Substitutions in a nanobody modelled against Csm2

The target was the CRISPR system Cms protein Csm2 from Pseudothermotoga.

Target sequence: MGGVLMGDNKDARQQQTRGNNNLQENFKAVVRLIEQNEVNYDQLHELAEKIAKDLKLNSTKIRKFYNFAKKIKTMKRLGQEVDLKRDLNRFIAILLYDAGREEDKKKKPIMEEFAEGMRQIAEKVKIHSKLEYAYDVFVDFFEALVAYHRYYQAVKKENEREGSER

Starting nanobody (the binder and first reference, numbered sequentially along the chain): QVQLQESGGGLVQAGGSLRLSCAASGSPVSKYAATWYRQAPGKQREWVATMYRAGLLLYASSVEGRFTLSRDNAKNTVYLQMNSLKPEDTAVYYCNLDVYPDDYWGQGTQVTVSS

This is the structural model for those sequences.
Amino acid sequence: MGGVLMGDNKDARQQQTRGNNNLQENFKAVVRLIEQNEVNYDQLHELAEKIAKDLKLNSTKIRKFYNFAKKIKTMKRLGQEVDLKRDLNRFIAILLYDAGREEDKKKKPIMEEFAEGMRQIAEKVKIHSKLEYAYDVFVDFFEALVAYHRYYQAVKKENEREGSER
Amino acid sequence: QVQLQESGGGLVQAGGSLRLSCAASGSPVSKYAATWYRQAPGKQREWVATMYRAGLLLYASSVEGRFTLSRDNAKNTVYLQMNSLKPEDTAVYYCNLDVYPDDYWGQGTQVTVSS
Repeated sequence: MGGVLMGDNKDARQQQTRGNNNLQENFKAVVRLIEQNEVNYDQLHELAEKIAKDLKLNSTKIRKFYNFAKKIKTMKRLGQEVDLKRDLNRFIAILLYDAGREEDKKKKPIMEEFAEGMRQIAEKVKIHSKLEYAYDVFVDFFEALVAYHRYYQAVKKENEREGSER
Repeated sequence: QVQLQESGGGLVQAGGSLRLSCAASGSPVSKYAATWYRQAPGKQREWVATMYRAGLLLYASSVEGRFTLSRDNAKNTVYLQMNSLKPEDTAVYYCNLDVYPDDYWGQGTQVTVSS
């Protein structure tokens, strides 16, 4: 803690710590949402959007893990044998392995925060009474996350160009 | 310009109840995720509870079951109902309204729970 008393709207320290606390809270909220028997998709998309805005991981990393999760769903649709719990364990393992290998001091905590958030969601899906439904919700959340992340990266690039022309 | 006015704090005996209010002006409160934080003397700021725009509620484990978030759109106010208060709940409570990139805070209201 920076030792600054809360309650001042001009407190720069509150503004600086907001994103990290909010990201962990938003991942926890996704876990609580997926626990439900019928998931509200307006709530799912709100959370995906909020996480996407705060997530500083590059699009390629996010898409890599999304493609893994989507491929499992596609294999099931094609009639292939799929063990969702086993494949979720593989997803978690690959996620944690990738985070553990990150050597860039600025990127490593970002990847670790993403990995832990996604692990918590995957663990909840694994124990859900409606596993296939929960897995579909998980893929839908992930798809929304990728879409919003791509959108807000494009908005940031556009604002940078307009700022330099002003 | 969004402005927040917090109220409802005070001194209460353990086991008692208080209702904190966060009245917003300048924008509908329903456009924001609303969060309460608290900070006790000598401690770091602690997240308490969030009401997301679409109505999802999330509580810190230390308050779940005792605290309830609600929203009155007609009064443009978010409430934190605090029941079964404990001395550990003693803190300055802060209201936050958030919709990226905008972030608005109240001044804080003191809650003191005596044993």

All structures and outcomes were computed rather than measured, with each effect inferred by comparing predicted interfaces.

1. With K31R, predicted binding was essentially unaffected. Neither lysine nor arginine at this CDR1 position made steady contact with the target, although the pose shifted. The exchange conserved the positive charge at a site with no evident partner, and the starting design remained the reference.

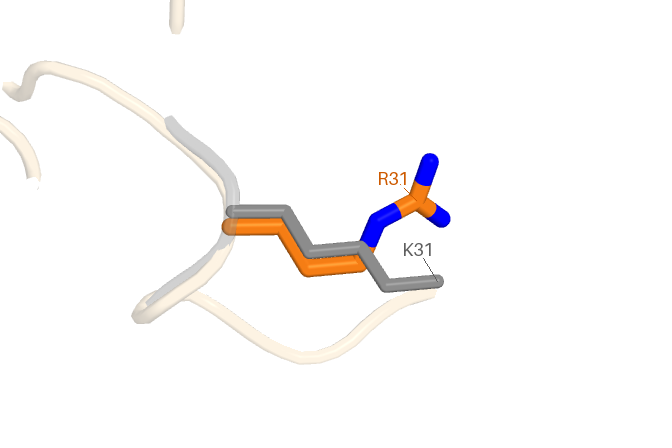
K31R, with no target residue near enough to draw; close-ups show the old side chain in gray, the new one in orange and target residues in blue. Here and below, any dashes link polar atoms that lie close in one sampled model; only those that persist from model to model count as bonds in the text.

2. The predicted effect of L56H was strongly unfavorable for binding. In the reference, L56 of CDR2 rested against target A29 and Q43, whereas the mutant could not be placed reliably on the target. A polar, flat imidazole was probably a poor replacement for an aliphatic side chain beside the alanine methyl group.

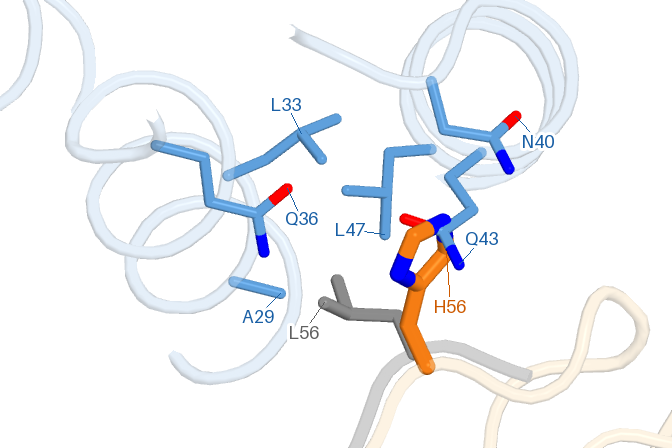
L56H overlaid on the earlier pose, with target A29, Q43 and L47.

3. Modelled with the target, the Y52R mutant was seemingly a far weaker binder. Y52, in CDR2, had hydrogen-bonded to target N26 while lying against A29, E46, L47 and K50. No dependable pose emerged with arginine, which can donate hydrogen bonds but presumably could not reproduce the fit of the aromatic ring.

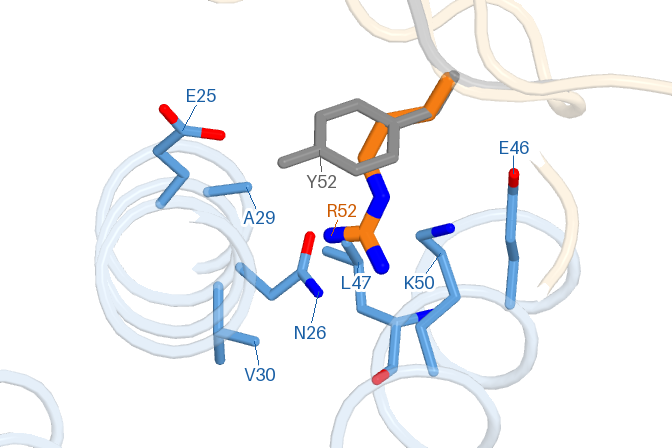
Y52R overlaid on the earlier pose, with target N26, A29, E46, L47 and K50.

4. The computed affinity of Y100A was much lower than that of the reference. This CDR3 tyrosine had leaned on target K53, and after its truncation the binder's position became uncertain. An aromatic face can cover the hydrocarbon stem of a lysine, which alanine was probably too short to do.

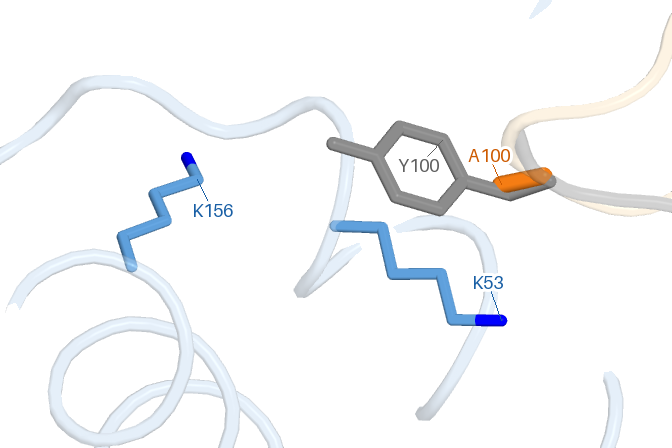
Y100A overlaid on the earlier pose, with target K53 and K156.

5. The D98N mutant was predicted to bind much more weakly. D98, in CDR3, had formed salt bridges with target R18 and K50, and the mutant yielded no well-defined complex. Because asparagine keeps nearly the same shape, the result pointed to the negative charge as the important property. The starting design was still the reference.

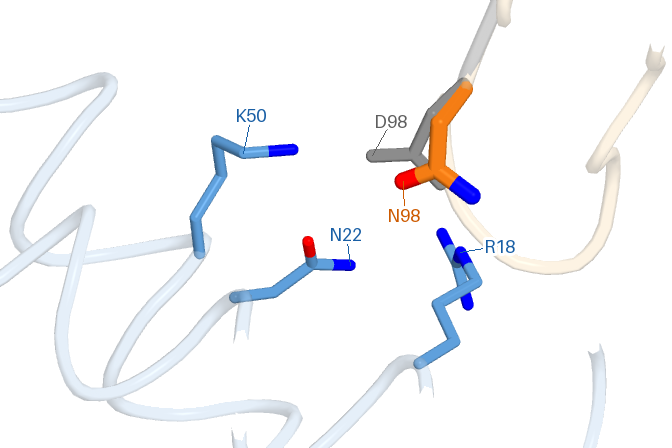
D98N overlaid on the earlier pose, with target R18, N22 and K50.

6. V29L/A34V tightened the binder's modelled hold on the target. Neither CDR1 position made steady target contact before or after, but the pose shifted: binder A33 met target K50, binder D98 gained a salt bridge to target K53, and binder Y100 reached target V155. The larger hydrophobic side chains may have acted indirectly by adjusting how the loops sat. Their separate contributions were not resolved, and the pair became part of the new reference.

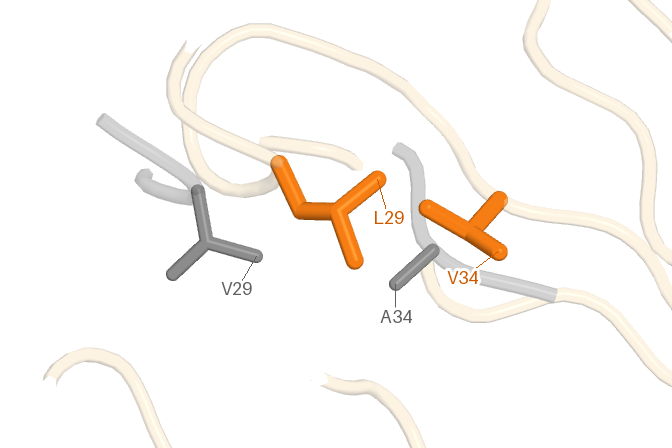
V29L/A34V, with no target residue near enough to draw.

7. With Y52D, predicted binding suffered. The binder adopted a different pose, in which the aspartate formed a salt bridge with target K50. The tyrosine's hydrogen bond to target N26 and its packing against A29, E46, L47 and K50 were gone. The ion pair apparently did not compensate for the ring, and the substitution was not kept.

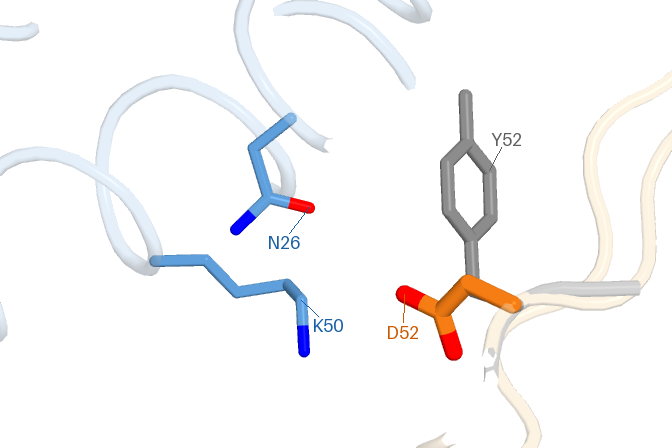
Y52D, with the old binder overlaid on the new pose and target N26 and K50 drawn.

8. P101T/D102E had a strongly unfavorable predicted effect. In CDR3, P101 had grazed target R18 and D102 had lain against target Q15, but neither replacement held a steady contact. In the shifted pose, binder A33 and Y100 lost their packing on target K50 and K53, respectively, and binder D103 lost its hydrogen bond to the target G19 backbone. A salt bridge from binder R53 to target E46 and a backbone hydrogen bond from binder Y100 to target K53 appeared. Removing proline may have loosened the loop, but neither substitution was tested alone.

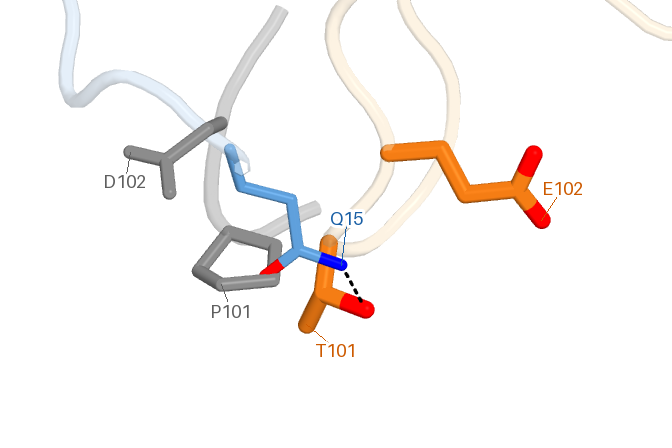
P101T/D102E, with the old binder overlaid on the new pose and target Q15 drawn.

9. In its modelled complex, D102R appeared to be a stronger binder. The contacts did not explain this: arginine gave up the aspartate's contact with target Q15 and found no steady partner, while the interactions of binder D98 with target K53 and binder Y100 with target V155 disappeared. Removing a negative charge near target D11 may have helped. D102R was carried into the reference.

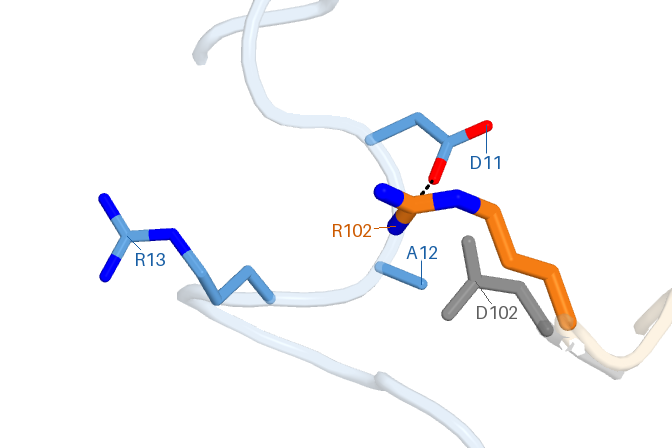
D102R, with the old binder overlaid on the new pose and target D11, A12 and R13 drawn.

10. The predicted affinity of L56W fell far below that of the reference. Tryptophan kept the leucine's contact with target Q43 and reached L47, but lost A29. As the pose shifted, binder A33, Y52 and A54 came away from target K50, A29 and D42, respectively. The indole was probably too bulky; together with L56H, this suggested that the site suited a compact aliphatic side chain better than a ring.

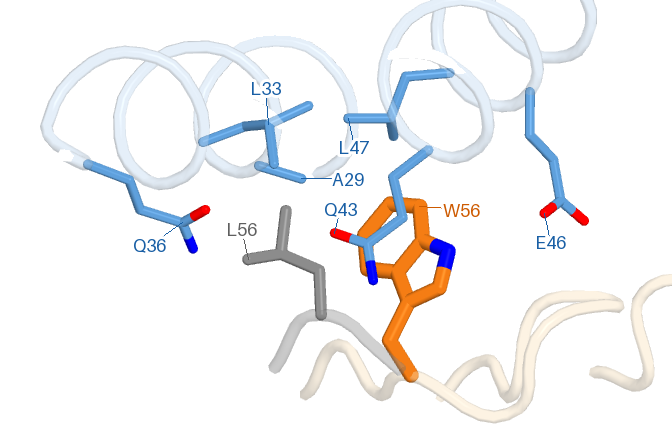
L56W, with target A29, Q43 and L47.

11. Overall, Y32H/R102Y was predicted to bind more strongly. Position 32 in CDR1 had no steady target contact with either residue, whereas Y102 settled against target Q16, where arginine had made no lasting contact. Binder Y37, in the framework, gained a hydrogen bond to target N20, and binder D103 lost its bond to the target G19 backbone. The new aromatic contact was a plausible contributor, but an indirect effect of H32 could not be excluded. This mutant became the reference.

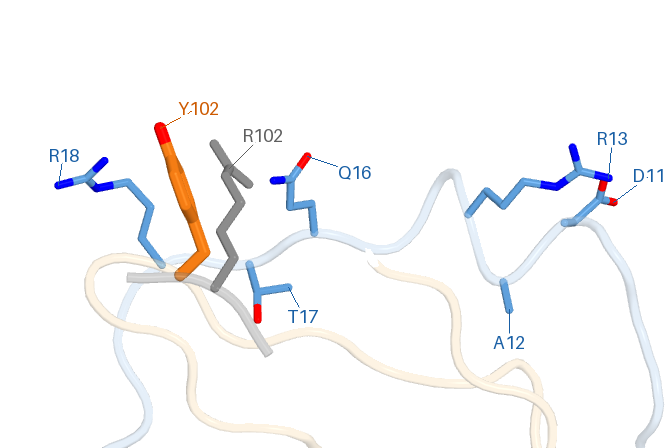
R102Y, with target R13, Q16, T17 and R18.

12. Y52T/L56M left the predicted hold on the target far looser. These CDR2 residues had both touched target A29, with Y52 also engaging target N26, E46, L47 and K50, and L56 engaging target Q43. The mutant had no reliable placement. Loss of the tyrosine could have been sufficient, given the earlier substitutions there, so tolerance for methionine at 56 remained unknown.

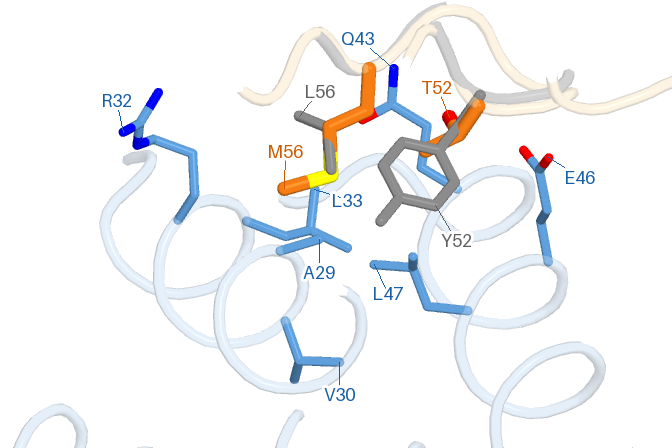
Y52T/L56M overlaid on the earlier pose, with target A29, Q43, E46 and L47.

13. With Y52V, predicted binding deteriorated sharply, and no convincing pose was found. Valine is hydrophobic, but it cannot hydrogen-bond to target N26 through its side chain and was probably too short to span the surface from A29 to K50. Nonpolar character alone thus seemed insufficient at this position.

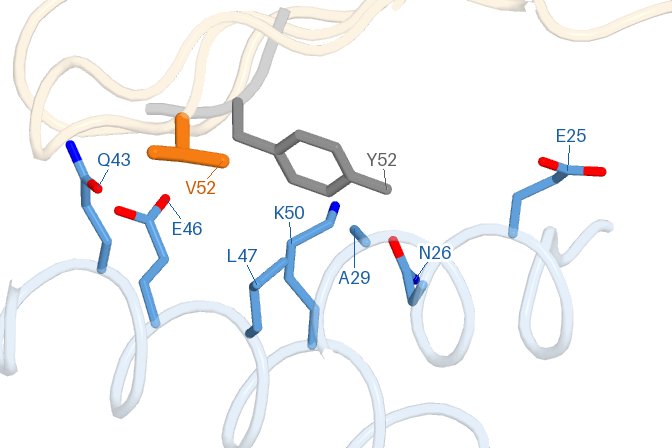
Y52V, with target N26, A29, E46, L47 and K50.

14. The computed effect of Y52H was highly unfavorable. Histidine preserved the hydrogen bond to target N26 and the contacts with E46, L47 and K50, but not A29. The pose shifted, and hydrogen bonds were lost from binder Y37 to target N20 and N22, and from the binder A54 backbone to target Q43. Binder W47 and T50 engaged target N22 instead, and the binder L4 backbone bonded to target Q14. The smaller ring may have kept most local contacts only by displacing the rest of the binder.

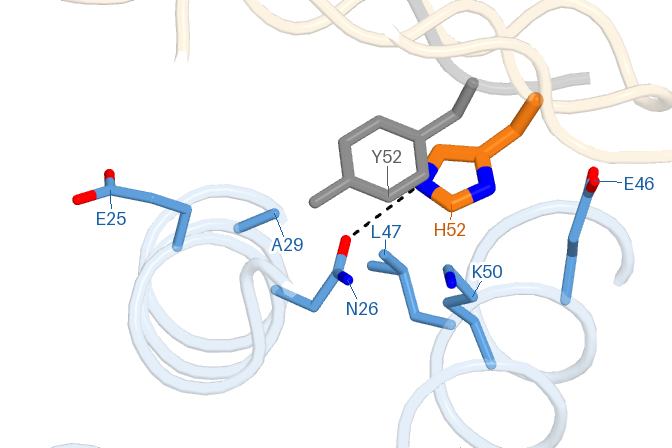
Y52H, with target N26, A29, E46, L47 and K50.

15. As modelled, L57Q was seemingly no different as a binder. Leucine at this CDR2 position had no steady target contact, and glutamine only brushed target R32. Unlike its neighbor L56, the position apparently lay at the margin of the interface and tolerated a polar side chain. The reference was unchanged.

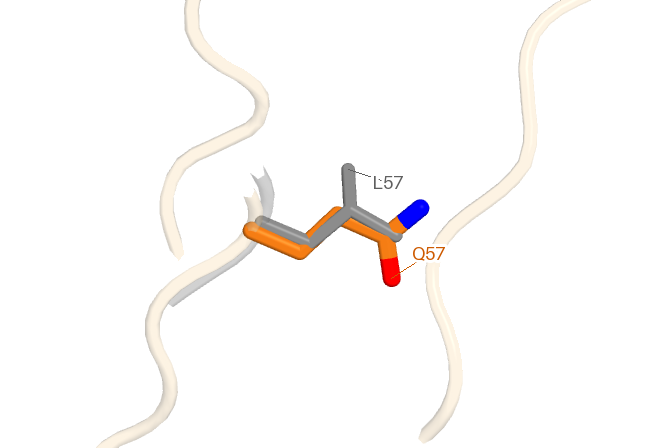
L57Q, with no target residue near enough to draw.

16. The expected affinity of Y52R/Y100N was far lower than that of the reference, and the pose was poorly determined. The substitutions removed both the CDR2 tyrosine beside target N26 and the CDR3 tyrosine that lay against target K53 and Y152. Y52R alone had been strongly unfavorable in the starting design, so little could be concluded about asparagine at 100.

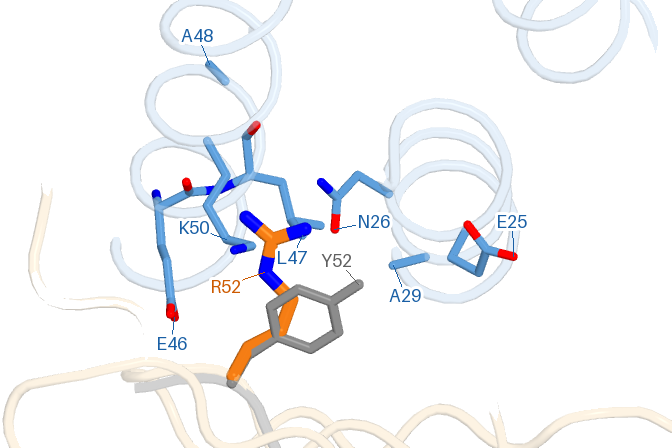
Y52R overlaid on the earlier pose, with target N26, A29, E46, L47 and K50.

17. R53P/Y102N was predicted to bind far more weakly, with no trustworthy pose. R53, in CDR2, had formed a salt bridge with target E49, and had both packed against E46 and hydrogen-bonded to it through the backbone. Proline lacks the charge and the backbone NH, and may also have distorted the loop. Y102N removed the ring that had met target Q16, so the loss could not be assigned to either substitution.

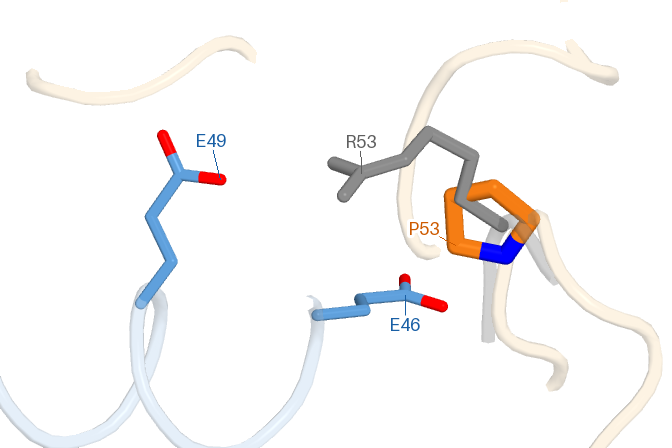
R53P overlaid on the earlier pose, with target E46 and E49.

18. R53I/Y59F loosened the predicted hold on the target. In CDR2, I53 retained the backbone hydrogen bond and packing with target E46 but lost the E49 salt bridge, and F59 lacked the tyrosine's slight contact with target K28. The pose shifted, bringing binder W47 to target N22 and binder L56 to target L47. It also separated binder A33 from target K50, broke the bonds from binder Y37 to target N20 and N22, and placed binder D98 near the like-charged target D54. The lost positive charge was a plausible cause, although it was not isolated. Neither substitution was kept.

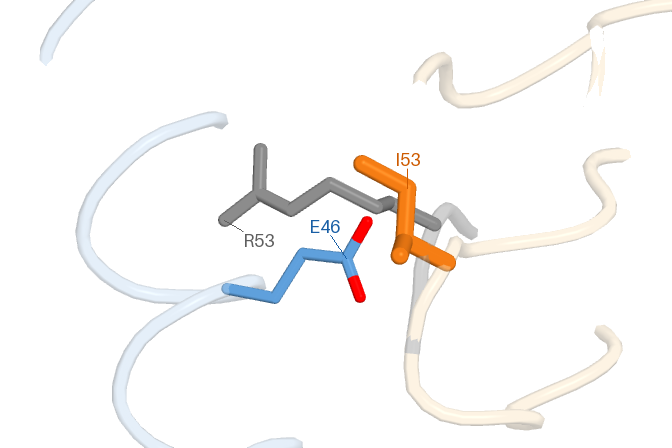
R53I, with the old binder overlaid on the new pose and target E46 drawn.

The best design overall was mutant 11, which carried V29L/Y32H/A34V/D102Y relative to the start. It was predicted to bind far better than the starting nanobody, with a confidently modelled interface.

Final sequence: QVQLQESGGGLVQAGGSLRLSCAASGSPLSKHAVTWYRQAPGKQREWVATMYRAGLLLYASSVEGRFTLSRDNAKNTVYLQMNSLKPEDTAVYYCNLDVYPYDYWGQGTQVTVSS

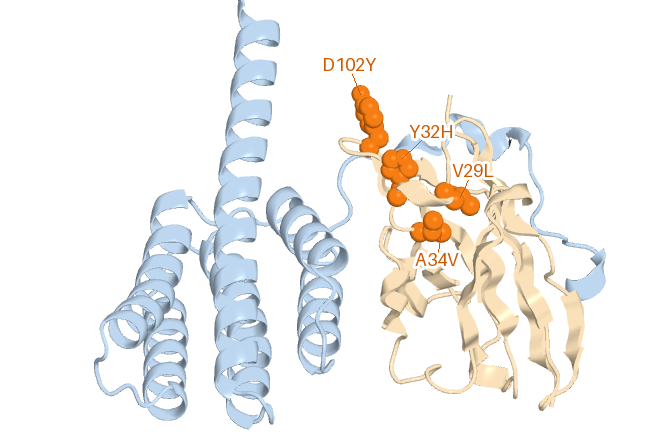
The final complex, with the target in pale blue, the binder in pale orange and side chains that differ from the start as orange spheres.

The predictions favored a binder anchored by CDR2 on the target helices spanning E25 to K53. Position 52 called for tyrosine, bonding to target N26 and covering A29, E46, L47 and K50; every replacement tried fared worse. Leucine was preferred at 56, against target A29 and Q43. The favored design also kept binder R53 paired with target E49, binder A54 close to target D42, Q43 and E46, and binder L58 against target E25, K28, A29 and R32. From the framework, Y37 bonded to target N20 and N22, W47 met target E25, and E64 paired with target R32.

In CDR3, the predictions favored a negative charge at 98 facing target K50 and a tyrosine at 100 against target K53 and Y152. Position 102 did best as tyrosine beside target Q16, in combination with H32, and the larger hydrophobic pair L29 and V34 appeared to help without steady target contact. The conservative change at 31 and the polar one at 57 made little difference. The changes to avoid were replacing Y52, putting histidine or tryptophan at 56, neutralizing D98 and truncating Y100. Replacing R53 or P101 was also disfavored, though only on evidence from double mutants.